The target is methionine–tRNA ligase from the Patescibacteria group.

Target sequence: MVTHDDFKKIEIRVGEILSAERLEGSEKLLKLSVDLGEERPRQVIAGIAPFFLDPFVLVGKRCAFAANLEPRQILGEISEAMILAAASKQSLSLLEVGSAIPSGMLIR

Starting binder sequence: SFAMLEQFVEILEELIAKVKDPELKAAMEKELAKFKKAFEEFKAQGPASEHEIRRFLARGIAGFRDVFDIIGNENAREVNEEFGKRVVKLLKQ

In silico complex, binder last:
């Protein structure tokens, strides 16, 4: 089991997807540019490509992101956050936030 | 530079001119007028960073996507497809 204090260490924040495209050389990865309420957007590499035939549908969506993970290099690209999703083998749903909530808002 | 946002407006004006369905055309014209008003207010605030410009654009994109989804007919799907092709090229600049 994890403690409540352990859970609090993770910062989950609202991010707005500014662009989305398939990562060249991968069938599984999208490259996202995400506004997390900071001065510059973050790049996010996410394994959700099979569930979004046209990644453009993601642009403008406000979603939940884990925002304080160590950056990772994935296929030569840096990933600076993690998009949160509910997934099965057959389907995926992003955790979306209503239009009145600003980018960078902490989700708790 | 606001050129990306000006190009977005031009794209929408061209698409609207080709819209066949009167309900879709009216909804797109209303949405574009809203975007243009917000764009004038945005420009009045002074120079904007590339991030601020792309954020503003993303919200405009989402607004038009909502229009296409609400109308939901074959003409809306056709226009949304062309919209997507044009705007993806714009975002990659």
């Amino acid at each position: 089991m994890v403690t409540h204090d352990d859970f609090k260490k993770i910062e989950i924040r609202v991010g707005e997807i500014l662009s989305a495209e398939r990562l060249e050389g991968s069938e599984k990865l999208l490259k996202l540019s995400v506004d997390l309420g900071e001065e510059r957007p973050r790049q996010v590499i996410a394994g959700i490509a099979p569930f979004f035939l046209d990644p453009f549908v993601l642009v403008g969506k406000r979603c939940a992101f884990a925002a304080n993970l160590e950056p990772r290099q994935i296929l030569g690209e840096i990933s600076e956050a993690m998009i949160l999703a509910a997934a099965s083998k057959q389907s995926l749903s992003l955790l979306e936030v209503g239009s009145a909530i600003p980018s960078g808002m902490l989700i708790r | 530079s606001f050129a990306m946002l000006e190009q977005f407006v031009e794209i929408l004006e061209e698409l609207i001119a080709k819209v066949k369905d009167p309900e879709l055309k009216a909804a797109m014209e209303k949405e574009l007028a809203k975007f243009k008003k917000a764009f004038e207010e945005f420009k009045a605030q002074g120079p904007a960073s590339e991030h601020e410009i792309r954020r503003f654009l993303a919200r405009g994109i989402a607004g038009f996507r909502d229009v296409f989804d609400i109308i939901g007919n074959e003409n809306a799907r056709e226009v949304n497809e062309e919209f997507g092709k044009r705007v993806v090229k714009l975002l990659k600049q």

Nothing here was measured; all structures and effects on binding are computed predictions.

The first design swaps Leu91→Phe in helix 4 of the binder. Its predicted affinity, set against the starting binder, comes out behind. Neither sequence is placed reliably on the target, so contacts cannot explain the difference, and the starting binder remains the current lead.

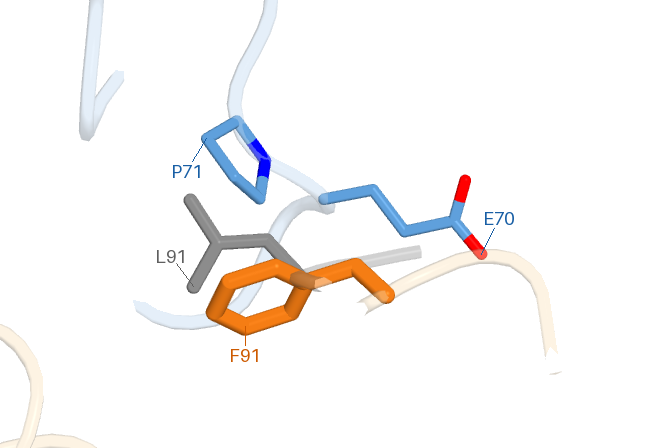
Leu91→Phe near target Glu70 and Pro71, with the old binder laid onto the new pose (old side chain gray, new one orange, target residues blue). Throughout, dashed lines are the polar contacts of just the one model drawn; the discussion ignores those that don't recur across predictions.

The expected effect of Val88→Asp, a turn earlier in the same helix, is detrimental to affinity. A small hydrophobic side chain becomes a charged one, but with the binding mode still unresolved, the cause is unclear. Val88 stays.

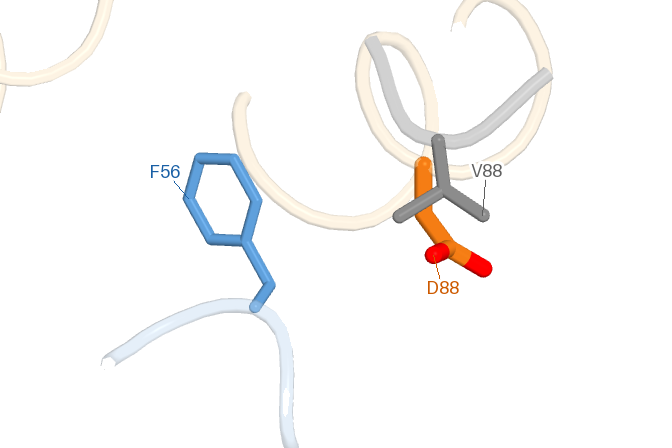
Val88→Asp beside target Phe56.

According to the model, Leu91→Arg likely diminishes binding. The long cationic side chain, like the aromatic one before it, yields no dependable pose from which to read a reason. The current lead is unchanged.

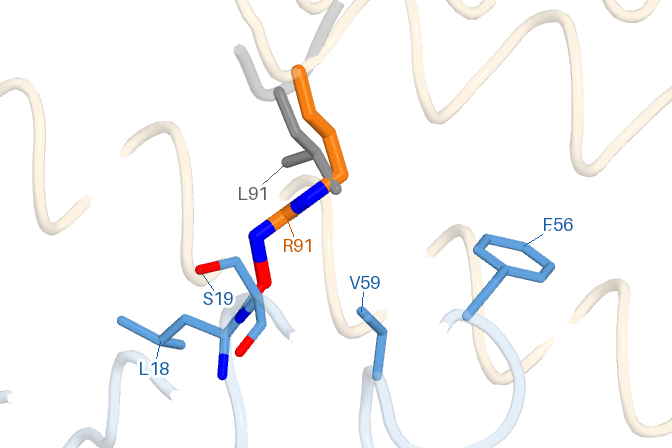
Leu91→Arg with target Leu18, Ser19, Phe56 and Val59.

The design carrying Asn80→Phe, also in helix 4, comes out ahead of the current lead in predicted affinity. The binder now takes a defined position, with Phe80 resting against Phe56 and Val57 in a helical stretch of the target. Replacing a polar amide with a broad nonpolar ring plausibly gives it an anchor on this hydrophobic patch. This design becomes the current lead.

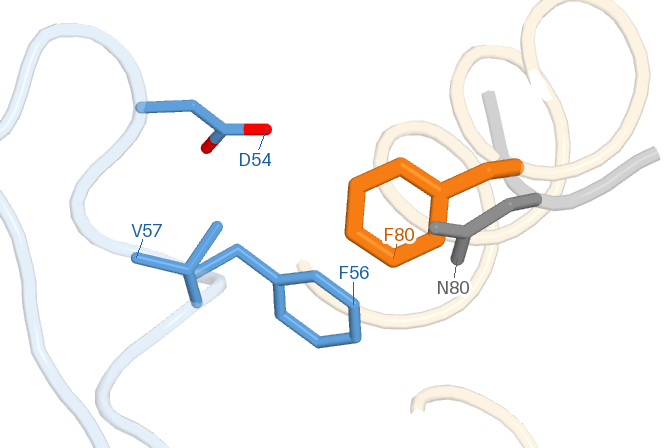
Asn80→Phe with target Asp54, Phe56 and Val57.

In binder helix 3, the computed effect of Ile61→Leu on affinity is strongly detrimental. Ile61 lies against target Phe56 and Val59, whereas the leucine design has no well-defined placement. The two residues are isomers, which suggests that this site depends on the shape of β-branched isoleucine as well as on its hydrophobicity. Ile61 is retained.

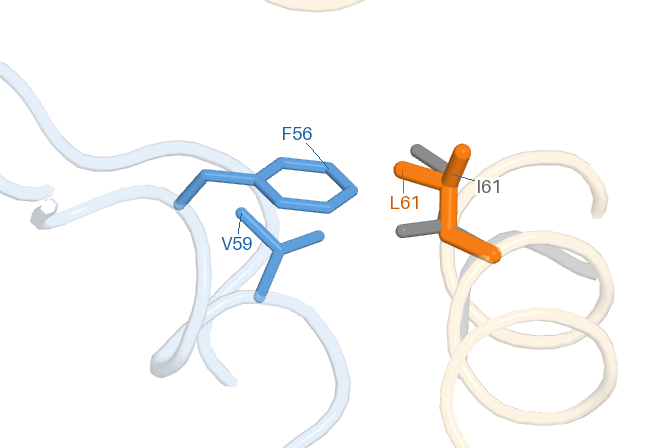
Ile61→Leu with target Phe56 and Val59.

The model indicates that Arg55→Lys, in helix 3, likely enhances binding. Arg55 forms a salt bridge with Asp35 on a target strand. Lysine keeps that bridge and also lies against target Leu18 and Asp35, so its slimmer, flexible chain may fit the surface more closely while supplying the same charge. The swap joins Phe80 in the current lead.

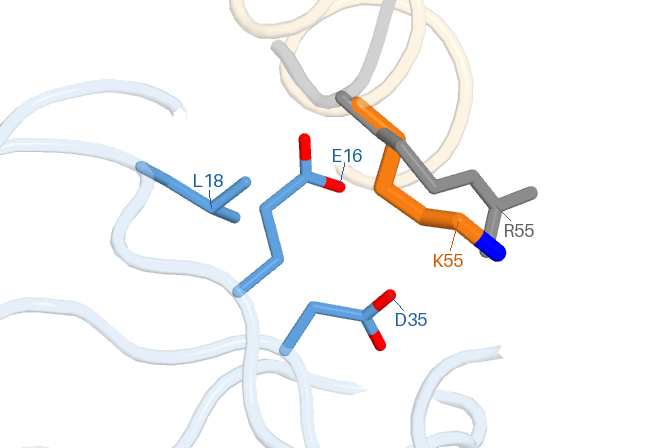
Arg55→Lys with target Glu16, Leu18 and Asp35.

Set against that lead, the Phe80→Met design falls behind in modelled affinity. The ring's contacts with target Phe56 and Val57 disappear, and methionine finds no lasting partner. Elsewhere, binder Arg65 gains a hydrogen bond to the backbone of target Phe56 and is no longer near the like charge of target Lys61, but this apparently does not make up for the ring. Phe80 stays.

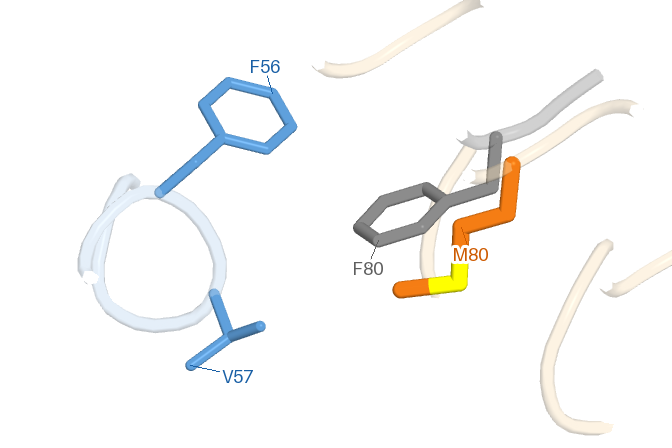
Phe80→Met with target Phe56 and Val57.

For Arg65→Leu, in helix 3, the predicted effect on affinity is unfavorable. Arg65 hydrogen-bonds to the backbone of target Val57 and Val59, despite the nearby positive charge of target Lys61. Leucine instead makes nonpolar contact with target Phe56 and Val57, and binder Ala62 loses its contact with target Gly60. The new packing seems to be worth less than what is given up, and the swap is not adopted.

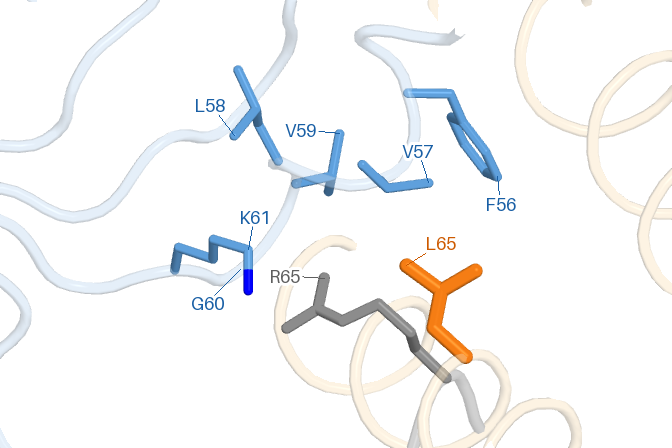
Arg65→Leu along the target segment from Phe56 to Lys61.

The next design combines Arg59→Met and Arg65→Gln in helix 3 with Gly84→Asp in helix 4, and by the model's account likely diminishes binding greatly. In the current lead, Arg59 grazes target Glu16 and Arg62, Arg65 bonds to the target backbone, and Gly84 just reaches target Phe56. With all three changed, the binder cannot be placed with confidence. Losing the arginine's hydrogen bonds or putting a carboxylate beside a hydrophobic patch could each contribute, but the effects cannot be separated. None of the swaps is kept.

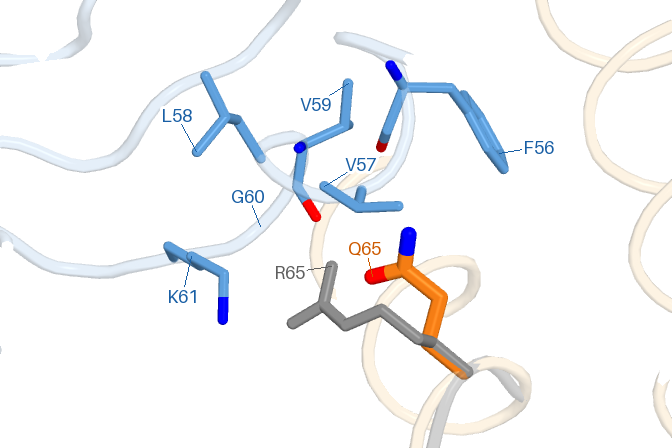
Arg65→Gln with target Phe56 to Lys61, the variant superimposed on the earlier design's pose.

The predicted affinity of the Glu81→Ala design comes out about even with the current lead. Although this helix 4 position adjoins Phe80, neither side chain engages the target consistently, which fits the lack of a clear effect. Glu81 remains.

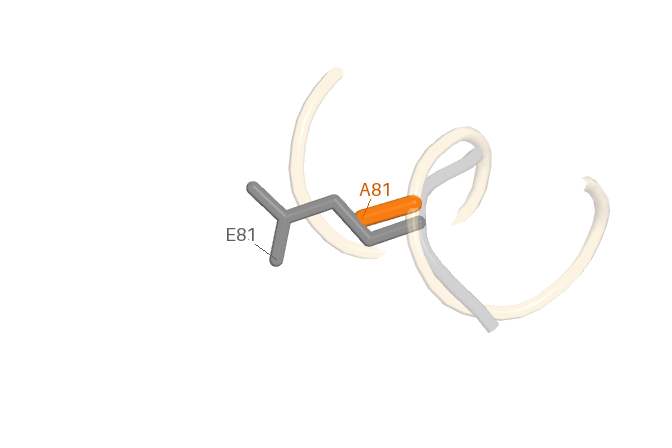
Glu81→Ala, with no target residue near enough to be drawn.

The modelled effect of Lys55→Tyr on affinity is severely detrimental. Lysine lies along target Leu18 and pairs with target Asp35, while the tyrosine design has no reliable pose. A bulky, neutral ring cannot supply that charge pairing and may fit poorly where a flexible chain sits. The current lead keeps Lys55.

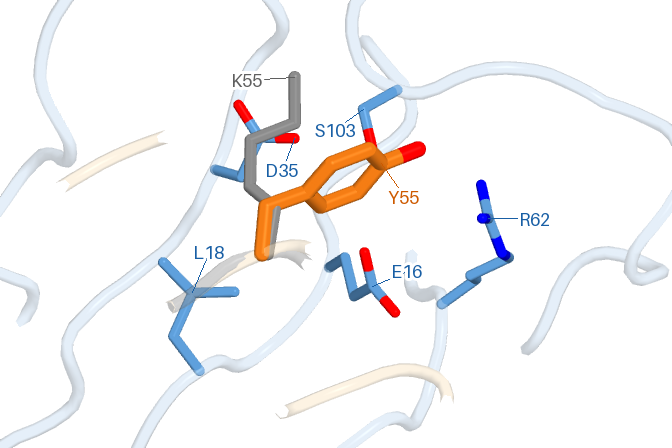
Lys55→Tyr overlaid on the earlier design's pose, with target Glu16, Leu18, Asp35, Arg62 and Ser103.

Taken together, Lys55→Ser, Phe80→Tyr and Gly84→Gln are predicted to weaken binding sharply. Ser55 hydrogen-bonds to target Glu16 in place of lysine's contacts with Leu18 and Asp35. Tyr80 and Gln84 each hydrogen-bond to target Asp54 and touch Phe56, but position 80 no longer reaches target Val57. Binder His51 also loses its hydrogen bond to the backbone of target Glu38 and its packing against Arg40, while binder Arg65 is no longer close to target Lys61. The new polar contacts appear to be a poor exchange for the lost packing and salt bridge, although no single swap can be blamed. All three are dropped.

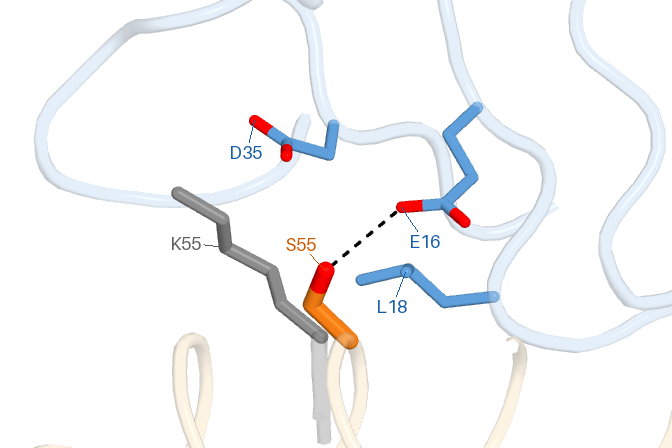
Lys55→Ser with target Glu16, Leu18 and Asp35.

In computed affinity, the Phe80→Ala design trails the current lead. The methyl group keeps none of the ring's contact with target Phe56 and Val57. Binder Leu91 now meets target Phe56, and binder Arg65 trades its backbone bond at target Val57 for one at Phe56 while leaving the vicinity of Lys61. As with methionine, these adjustments do not seem to replace the phenyl ring, and Phe80 is retained.

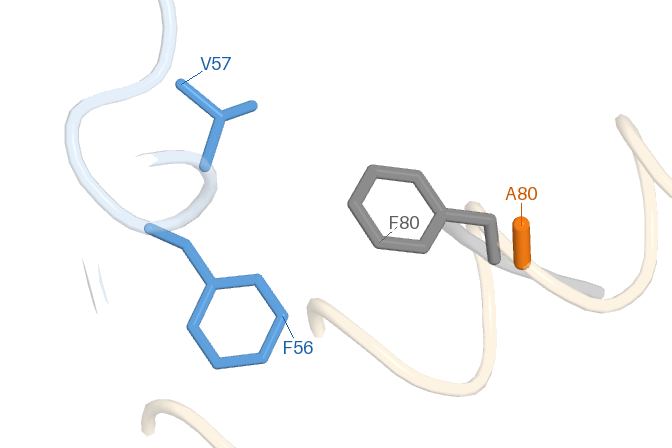
Phe80→Ala with target Phe56 and Val57.

The expected joint effect of His51→Phe, Ala62→Arg and Arg65→Leu, all in helix 3, is beneficial to affinity. Phe51 gives up histidine's hydrogen bonds to target Asp35 and the Glu38 backbone, but still lies against Asp35, Glu39, Arg40 and Pro41 and now reaches Leu18. Where Ala62 only touched target Gly60, binder Arg62 runs along Gly60 and the like-charged Lys61 and hydrogen-bonds to the backbone of Val57 and Val59. Leu65 covers target Phe56 and Val57. Meanwhile, binder Lys55 loses its salt bridge and Phe80 its contact with target Phe56.

Arg65→Leu alone was unfavorable, so its value appears to depend on its companions. A reasonable inference is that binder Arg62 takes over the backbone bonds of Arg65, letting leucine add nonpolar contact without that cost, though the share due to Phe51 is unknown. All three swaps enter the current lead.

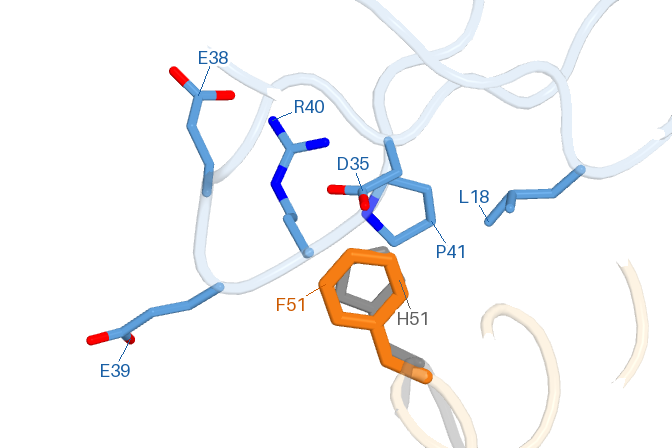
His51→Phe with target Leu18, Asp35 and Glu38 to Pro41.

From what the model says, Leu91→Met likely strengthens binding. Leucine only brushes target Leu18 and Phe56, whereas methionine settles against Ser19 on a target strand. Its unbranched, uncharged chain may adapt more easily to this edge of the site. Phenylalanine and arginine were tried here in a binder with no settled pose, so they are not directly comparable. Met91 is carried forward.

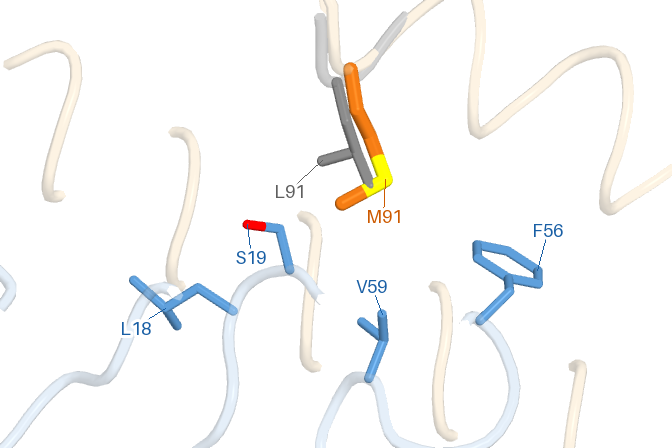
Leu91→Met with target Leu18, Ser19, Phe56 and Val59.

A design with Arg59→Tyr, Ile61→Tyr and Met91→Leu comes out far behind the current lead in predicted affinity. In the lead, Arg59 forms a salt bridge with target Glu16 close to the like charge of target Arg62, Ile61 contacts target Phe56 and Val59, and Met91 meets target Ser19. The variant's placement is uncertain. Crowding at position 61 would agree with that site's sensitivity to leucine, but the design also removes a charge pair and reverses a favorable swap. It is set aside.

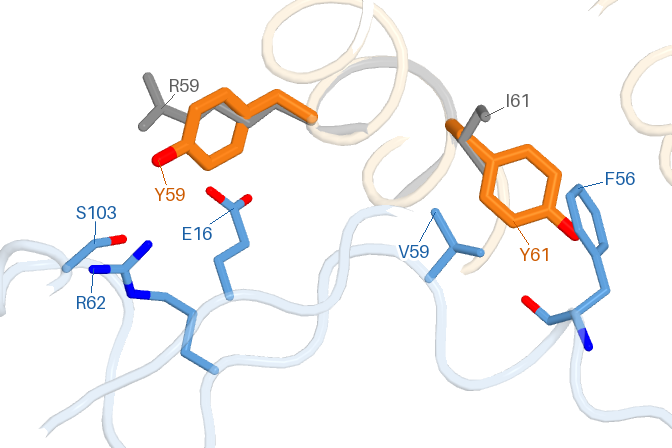
Ile61→Tyr and Arg59→Tyr laid onto the earlier design's pose, with target Glu16, Phe56, Val59, Arg62 and Ser103.

The predicted effect of Ala58→Pro, within helix 3, is highly detrimental to affinity. Proline keeps alanine's contact with target Leu18 and adds Val59, so the contacts do not explain the result. It lacks the backbone NH needed for helical hydrogen bonding and may distort the helix that carries much of the interface. Ala58 stays.

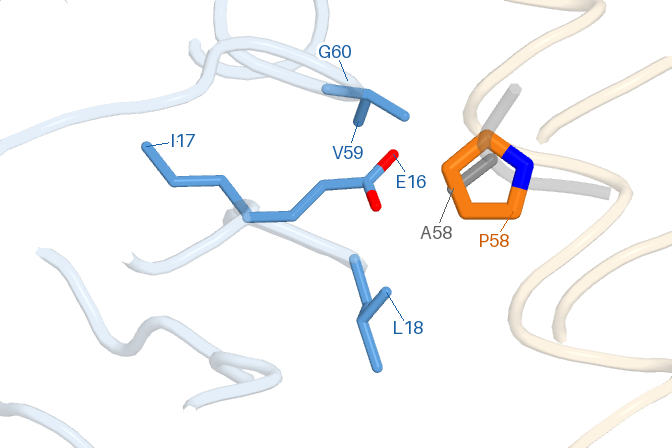
Ala58→Pro with target Glu16, Ile17, Leu18, Val59 and Gly60.

The best design overall carries His51→Phe, Arg55→Lys, Ala62→Arg, Arg65→Leu, Asn80→Phe and Leu91→Met. It is predicted to bind far better than the starting sequence, and its interface is modelled with confidence.

Final binder sequence: SFAMLEQFVEILEELIAKVKDPELKAAMEKELAKFKKAFEEFKAQGPASEFEIRKFLARGIRGFLDVFDIIGNENAREVFEEFGKRVVKLMKQ

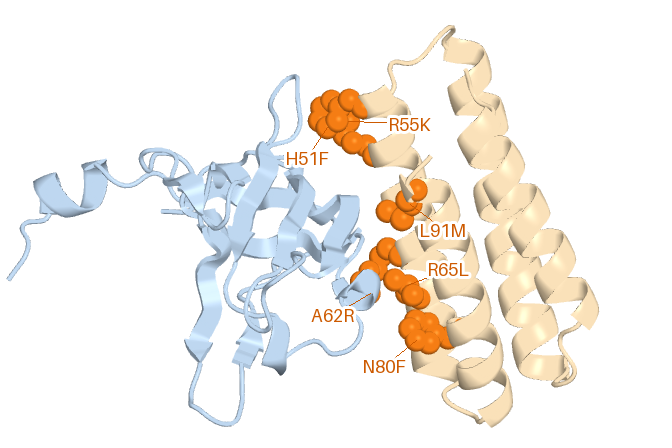
The final complex, with the target pale blue, the binder pale orange and the side chains that differ from the start shown as orange spheres.

Against this target, the predictions favor a binder that covers Phe56, Val57 and Val59 with closely fitting nonpolar side chains. Ile61 and Leu65 do this from binder helix 3, and Phe80, Phe83, Val87 and Val88 from helix 4. Shape appears to matter, since isoleucine is strongly preferred to leucine at position 61, and phenylalanine is preferred to methionine, alanine or asparagine at position 80. The backbone of target Val57 and Val59 is well served by an arginine, and leucine at binder position 65 is favored only in the combination that supplies one at position 62.

Around target Leu18 and Asp35, the favored binder has an aromatic ring at position 51, a slender lysine at 55 and a small, helix-forming alanine at 58. At the margins, binder Met91 meets target Ser19, while binder Arg59 and Lys92 pair with target Glu16 and Glu21, respectively, although neither pair was tested alone. The predictions argue against proline within helix 3, tyrosine at position 55, removing the backbone-binding arginine without a replacement, and combinations that trade established packing for new polar contacts.